# Side-chain changes in a minibinder for a bacterial winged helix-turn-helix regulator

A phenylalanine near the C-terminus of the target, a bacterial winged helix-turn-helix transcriptional regulator, gave this site its most distinctive feature: an aromatic ring surrounded by side chains of the 63-residue starting minibinder. All structures and outcomes described here were computed and remain unverified by measurement.

Target sequence: MTKSLVEKVYTYNKALSEPQRIKMMKIICSTEENTICVSDIARILNISQPAATKHLKILCDAGFIKRKRIGSNVFYTEDIATIEDYKKVLEYSFVQGFKPCRFGYDCDNCPYKETCA

Starting binder: SNLSPKDYLTIFLIALAEKALGSKKKAEKAKKRIKEAAKKAKSLRELIDAMFGIMMDVAMEDN

The predicted pose of the binder on its target:
Amino acid sequence: MTKSLVEKVYTYNKALSEPQRIKMMKIICSTEENTICVSDIARILNISQPAATKHLKILCDAGFIKRKRIGSNVFYTEDIATIEDYKKVLEYSFVQGFKPCRFGYDCDNCPYKETCA
Amino acid sequence: SNLSPKDYLTIFLIALAEKALGSKKKAEKAKKRIKEAAKKAKSLRELIDAMFGIMMDVAMEDN
Repeated sequence: MTKSLVEKVYTYNKALSEPQRIKMMKIICSTEENTICVSDIARILNISQPAATKHLKILCDAGFIKRKRIGSNVFYTEDIATIEDYKKVLEYSFVQGFKPCRFGYDCDNCPYKETCA
Repeated sequence: SNLSPKDYLTIFLIALAEKALGSKKKAEKAKKRIKEAAKKAKSLRELIDAMFGIMMDVAMEDN
């Protein structure tokens, strides 16, 4: 099932609108795959492991990072495809979202819902 | 309005940075850098790429 443009914009921006999660993205994007676990994040950011786990889940649920279990350890890596999709969604929003509405802003009856910004 | 898509994107990215960075000082630093990047960017995508890097760099600074 494909998420709408509005759903993607909401989900992506919500996941990134938190200082701790932006710091987590920097740490994860700047390290090698299978290196960073929750204890590393908690240590670097000086937050509890439960707090780090909560933030990491939000990033995972949005798709920005991947969680991978190897043995008894859980590692996090960035998802390049999702980061790229975020950039495409932003670009598209500011290309299409400022074009005049073709249907008089009657969104409940609009045949263009799927491609409308 | 006389604002271009790049102008609207710049305003949005500054607002996003203010929300995501959580610090007035960091937000002002990011705002300055985003405005500079907007002057140099040849496309919306270049500005978006620059914003992403600026956000990550500024977020990790003490202050």

That ring, target F94, met Y8, L9 and F12 of binder helix 1 and L44 of helix 3. Helix 3 continued past target K87 towards I22 and K26. Each round was compared with the parent, the best design up to that point.

## 1. Y8I and L44R

For this binder, Y8I with L44R was predicted to hinder binding severely. Y8 (helix 1) had rested against target F94 and F98, and L44 (helix 3) against F94. No reliable complex emerged, perhaps because a ring was removed and a charge introduced at one nonpolar patch.

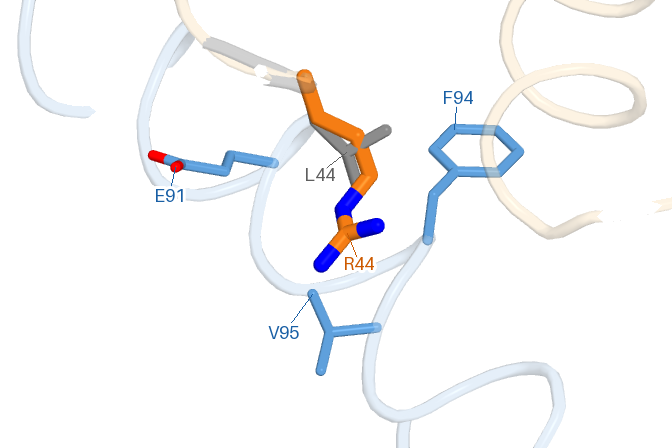
L44R beside target E91, F94 and V95, with the old side chain gray, the new one orange and target residues blue. Each close-up shows one of several predicted models, with close polar atoms joined by dashes; the description keeps to bonds found in a majority of the models.

## 2. P5A and L9I

P5A with L9I was expected to render the binder far less potent than the parent. In helix 1, P5 had grazed target F94 while L9 lay against it. The variant could not be placed confidently; isoleucine's branching near the backbone may have suited the helix or ring poorly.

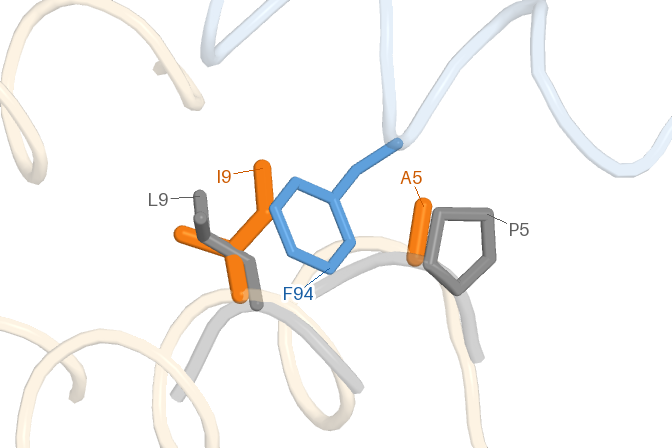
L9I and P5A beside target F94.

## 3. M56L and A59S

In silico, M56L with A59S raised affinity for the target. In helix 3, L56 retained methionine's contacts with target M25 and K26, while S59 added target K23 to alanine's contact with I22. Leucine's lower flexibility or serine's polarity near a lysine could have helped. Both changes were carried forward.

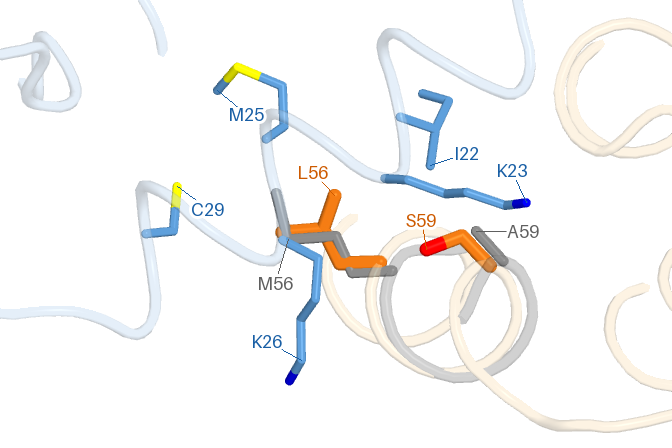
M56L and A59S among target I22, K23, M25, K26 and C29.

## 4. L9I and L56W

The L9I and L56W variant was predicted to be much less able to bind. L9 had contacted target F94, and L56 target M25 and K26, but no credible pose remained. Tryptophan may have been too bulky, although L9I had already accompanied a similar loss.

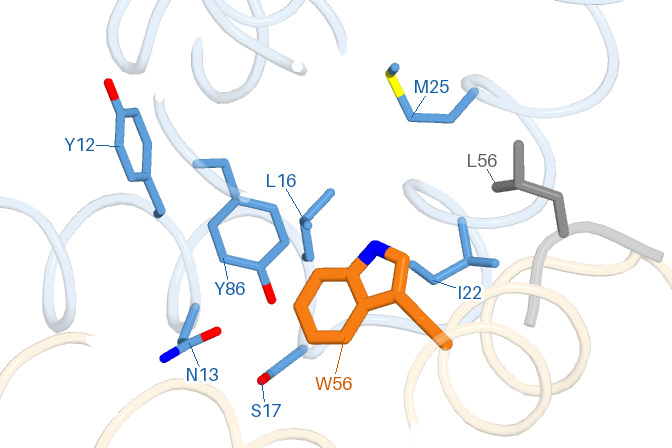
L56W laid onto the parent's pose, near target L16, I22, M25 and Y86.

## 5. F12E and L21M

Our calculations indicated that F12E with L21M strongly disfavored complex formation. In helix 1, F12 had leaned on target L90 and F94, whereas L21 only brushed target P19. The binder's placement became uncertain, plausibly because a carboxylate is costly to bury between hydrophobic residues.

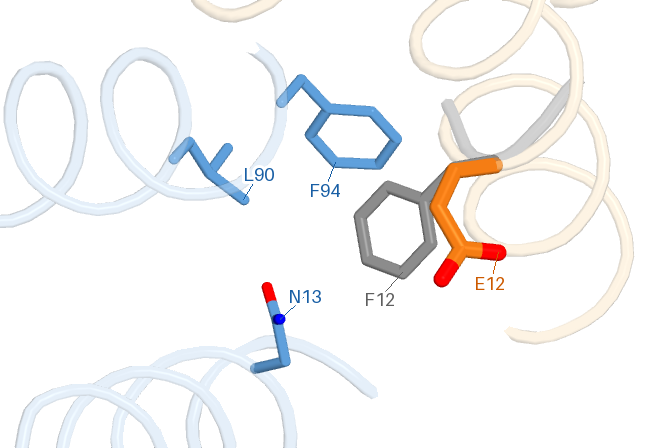
F12E laid onto the parent's pose, beside target N13, L90 and F94.

## 6. L16H and F52Y

Carrying L16H and F52Y, the binder was greatly impaired in predicted binding. Binder position 16 (helix 1) exchanged target N13 for target L16 and S17, hydrogen-bonding to the backbone of the former. Position 52 (helix 3) kept target I83 and K87 but lost Y86, and binder M55 left target I22. The hydrogen bond apparently did not repay the lost packing.

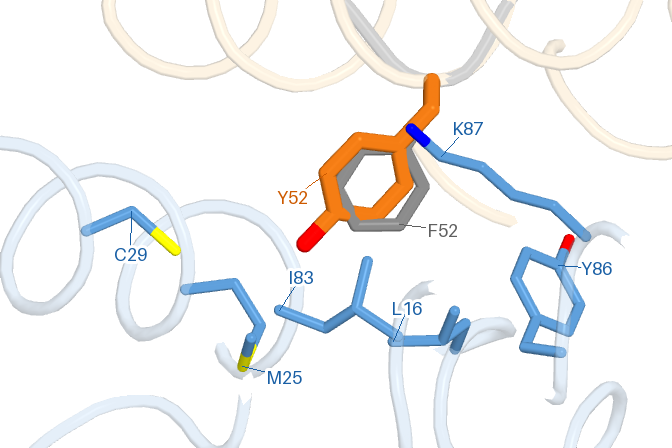
F52Y among target L16, M25, I83, Y86 and K87.

## 7. P5K and D49E

P5K with D49E was computed to hinder binding sharply. P5 had skimmed target F94, and D49 (helix 3) had formed a salt bridge with target K87. No dependable pose was found. Glutamate preserved the charge, but its extra length may have misplaced it.

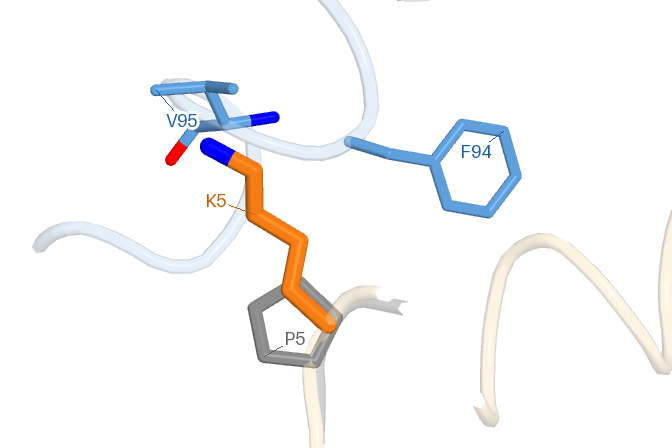
P5K laid onto the parent's pose, near target F94 and V95.

## 8. L44D and S59A

L44D with S59A appeared in the model to make the binder far less potent. D44 gave up target F94 and only grazed E91 and V95, while A59 kept target I22 but lost K23. Binder L16 gained target L90, but F12 lost it, and Y8 left target F94 and F98. Aspartate probably unsettled this hydrophobic cluster, since the starting design had accommodated alanine at 59.

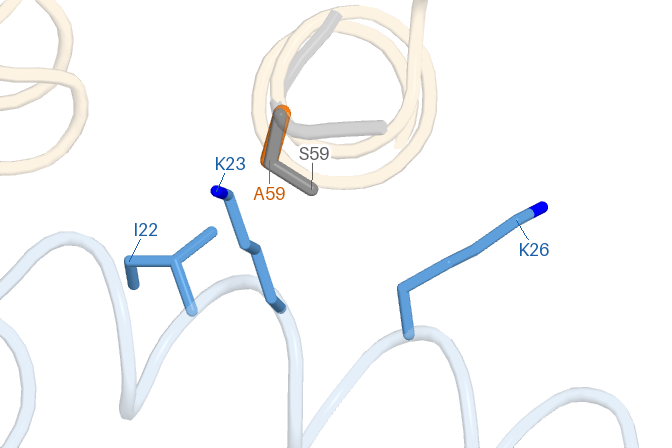
S59A beside target I22, K23 and K26.

## 9. L9W and M51F

In silico, L9W with M51F lowered affinity substantially. L9 had lain against target F94, and M51 (helix 3) had lightly touched target Y86 and L90. The complex was no longer confidently modelled, possibly because the larger rings crowded the interface.

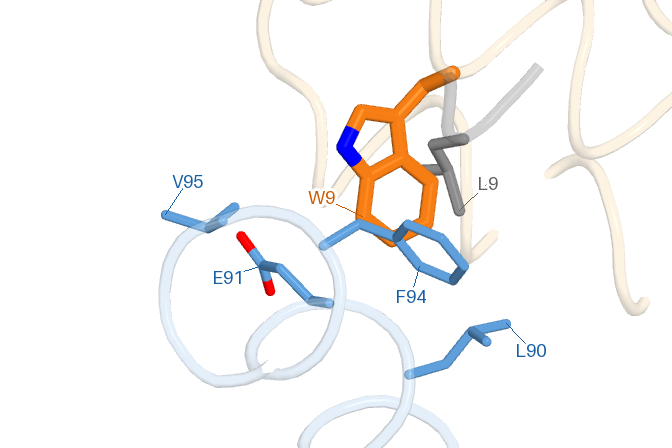
L9W near target L90, E91, F94 and V95.

## 10. K19L and I48M

With K19L and I48M, the binder was expected to be far less able to bind. K19 (helix 1) had met target S17, and I48 (helix 3) had nestled among target K87, L90 and E91. No convincing pose followed; methionine may have filled that space less snugly.

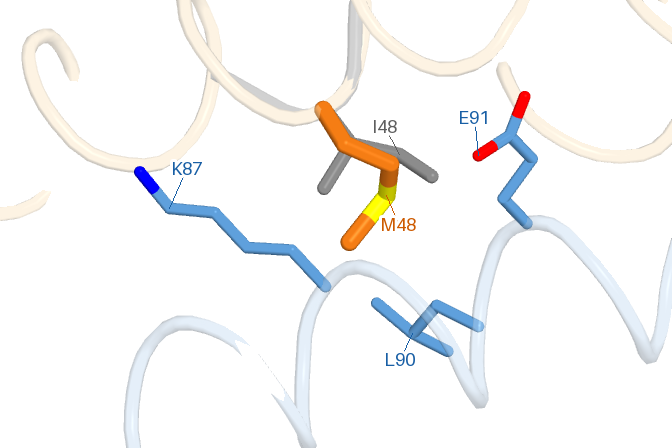
I48M laid onto the parent's pose, beside target K87, L90 and E91.

## 11. L9H and I48A

The calculations suggested that L9H with I48A heavily disfavored association, leaving no trustworthy pose. Histidine brought polarity where L9 had met target F94, and alanine removed most of the side chain that had reached target K87, L90 and E91. Either could have weakened the packing.

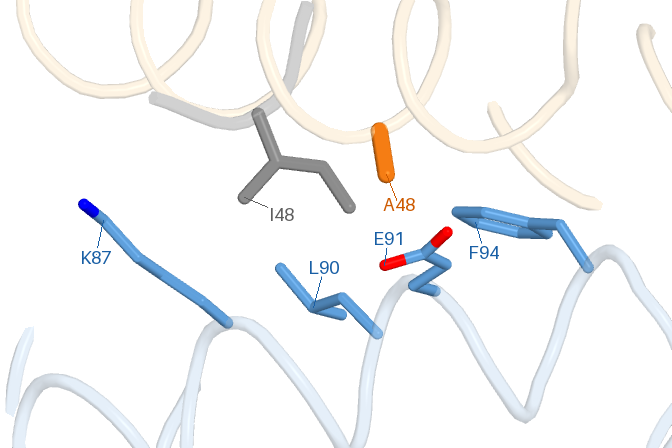
I48A near target K87, L90, E91 and F94.

## 12. L44E and I48F

Carrying L44E and I48F, the binder was predicted to be severely impaired, with no settled position. Glutamate replaced leucine against target F94, making it another charged residue tried there. Phenylalanine may also have overfilled isoleucine's niche among target K87, L90 and E91.

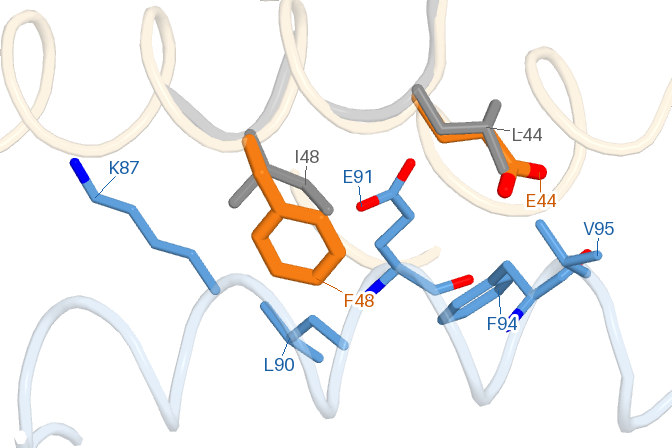
I48F and L44E laid onto the parent's pose, near target K87, L90, E91 and F94.

## 13. L56F and M60F

For this binder, L56F with M60F was predicted to be roughly binding-neutral. In helix 3, F56 added target I22 to M25 and K26, and F60 added target L45 to K23, K26 and I27. Binder F12 gained target N13, and F52 traded target I83 for L16, but S59 lost target I22 and K23. Gains and losses seemed to cancel, and the parent was retained.

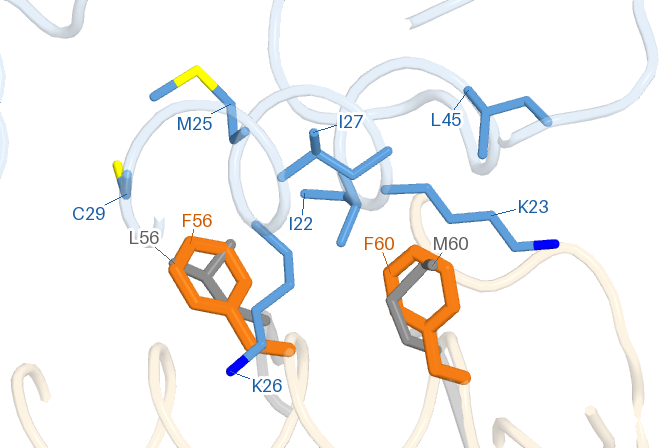
M60F and L56F among target I22, K23, M25, K26, I27 and L45.

## 14. L9Y and D49F

L9Y with D49F was expected to leave the binder much less potent. Tyrosine enlarged the side chain facing target F94, and phenylalanine removed the charge paired with target K87. Either might explain why no reliable complex was obtained.

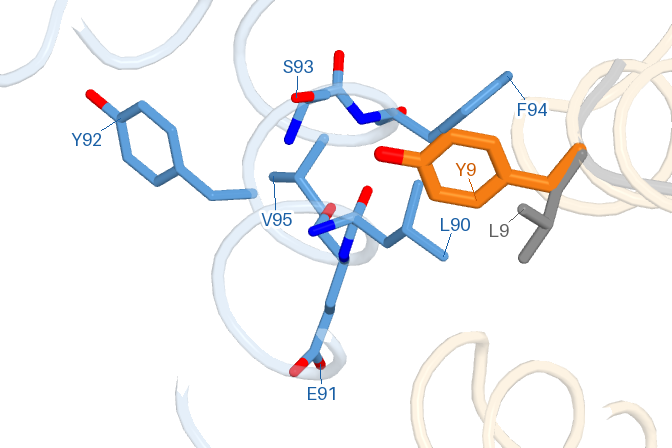
L9Y laid onto the parent's pose, near target L90, E91, F94 and V95.

## 15. L9F and S59Y

In silico, L9F with S59Y reduced affinity greatly, and the pose became uncertain. Rings replaced leucine at target F94 and serine at target I22 and K23. Tyrosine may have lacked room, although every replacement of L9 had coincided with a loss.

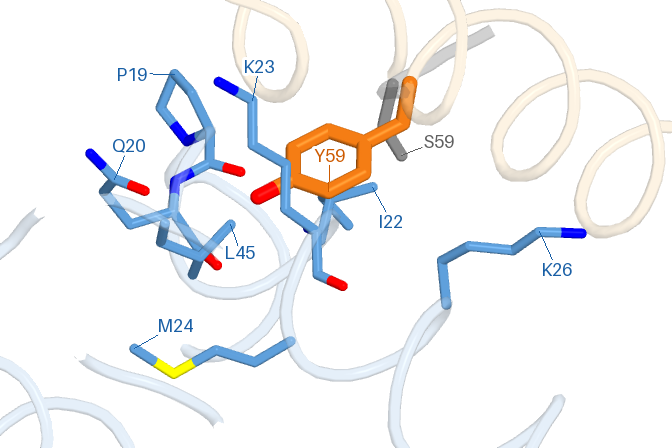
S59Y laid onto the parent's pose, near target P19, I22, K23 and K26.

## 16. R45K and L56Q

The R45K and L56Q variant was modelled as far less able to bind and lacked a credible pose. R45 (helix 3) had formed a salt bridge with target E84 while lying against the like-charged K87. Lysine may have bridged less well, and glutamine offered a polar amide where leucine had met target M25 and K26.

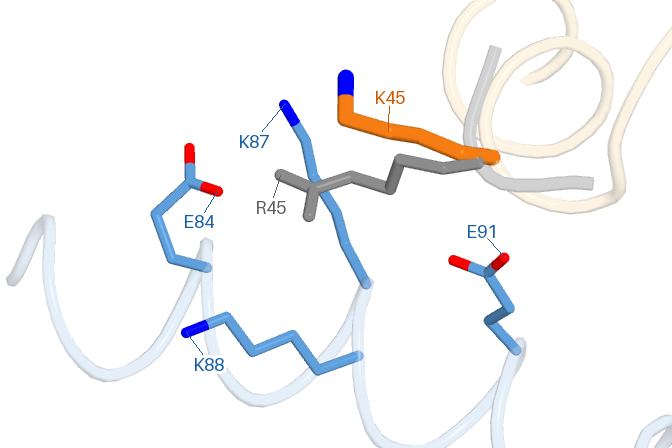
R45K beside target E84, K87, K88 and E91.

## 17. L16Y and A20H

Our calculations indicated that L16Y with A20H strongly disfavored the complex. In helix 1, binder L16 had contacted target N13, and A20 target I22. The variant could not be positioned with confidence, perhaps because larger, more polar side chains held the helix away.

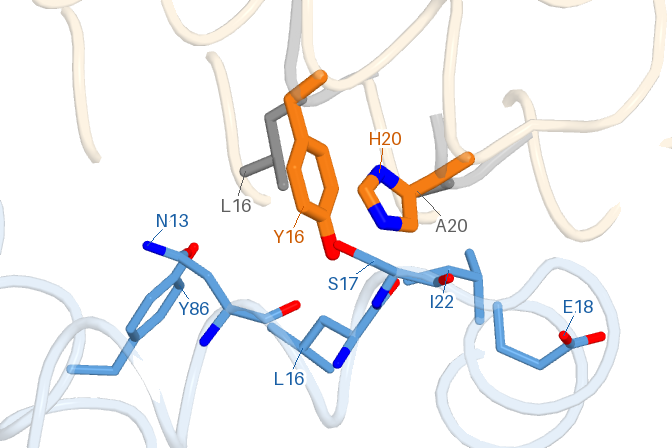
L16Y and A20H laid onto the parent's pose, near target N13, L16, S17 and I22.

## 18. K26W and M60Q

Carrying K26W and M60Q, the binder was much impaired in computed binding, without a dependable pose. Binder K26 (helix 2) had sat near the like-charged target K23, and M60 against target K23, K26 and I27. Tryptophan's bulk or glutamine's polarity may have outweighed any relief of repulsion.

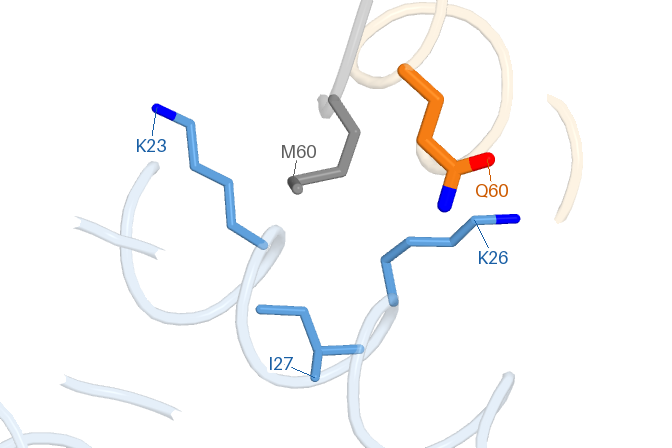
M60Q laid onto the parent's pose, beside target K23, K26 and I27.

## 19. P5R and F52W

P5R with F52W was predicted to help binding. Where proline had grazed target F94, R5 lay against F98. W52 kept target I83, Y86 and K87 and also reached M25 and F64. Binder L56 gained target C29, although M55 lost target I22. The indole probably filled its hydrophobic pocket more fully, but its contribution could not be separated from arginine's. Both changes were kept.

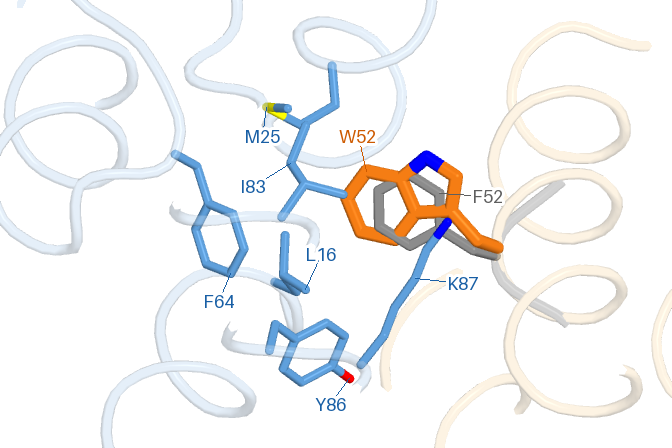
F52W among target L16, M25, F64, I83, Y86 and K87.

## What the predictions favor

The best design combined P5R, F52W, M56L and A59S. It had a confidently modelled interface and was predicted to bind far better than the starting binder.

Final binder: SNLSRKDYLTIFLIALAEKALGSKKKAEKAKKRIKEAAKKAKSLRELIDAMWGIMLDVSMEDN

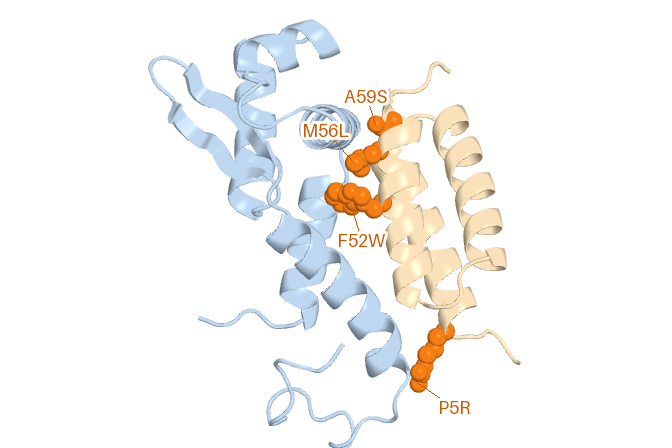
The final complex, with the target pale blue, the binder pale orange and side chains that differ from the start as orange spheres.

Because changes came in pairs, preferences at individual positions remained inferences. The predictions favored a hydrophobic cluster of binder Y8, L9, F12 and L44 around target F94, with R5 and Y8 meeting F98. Along helix 3, they favored isoleucine at 48 against target L90, tryptophan at 52 between target M25, F64 and Y86, and nonpolar residues at 56 and 60, where phenylalanines together brought no net gain. Small residues at 20 and 59 suited target I22, while binder R45, D49 and D57 paired with target E84, K87 and K26, respectively.

The predictions argued against charge at binder positions 12 and 44, replacement of L9 or I48, polar side chains at 16, 56 and 60, and disturbance of the salt bridges at 45 and 49.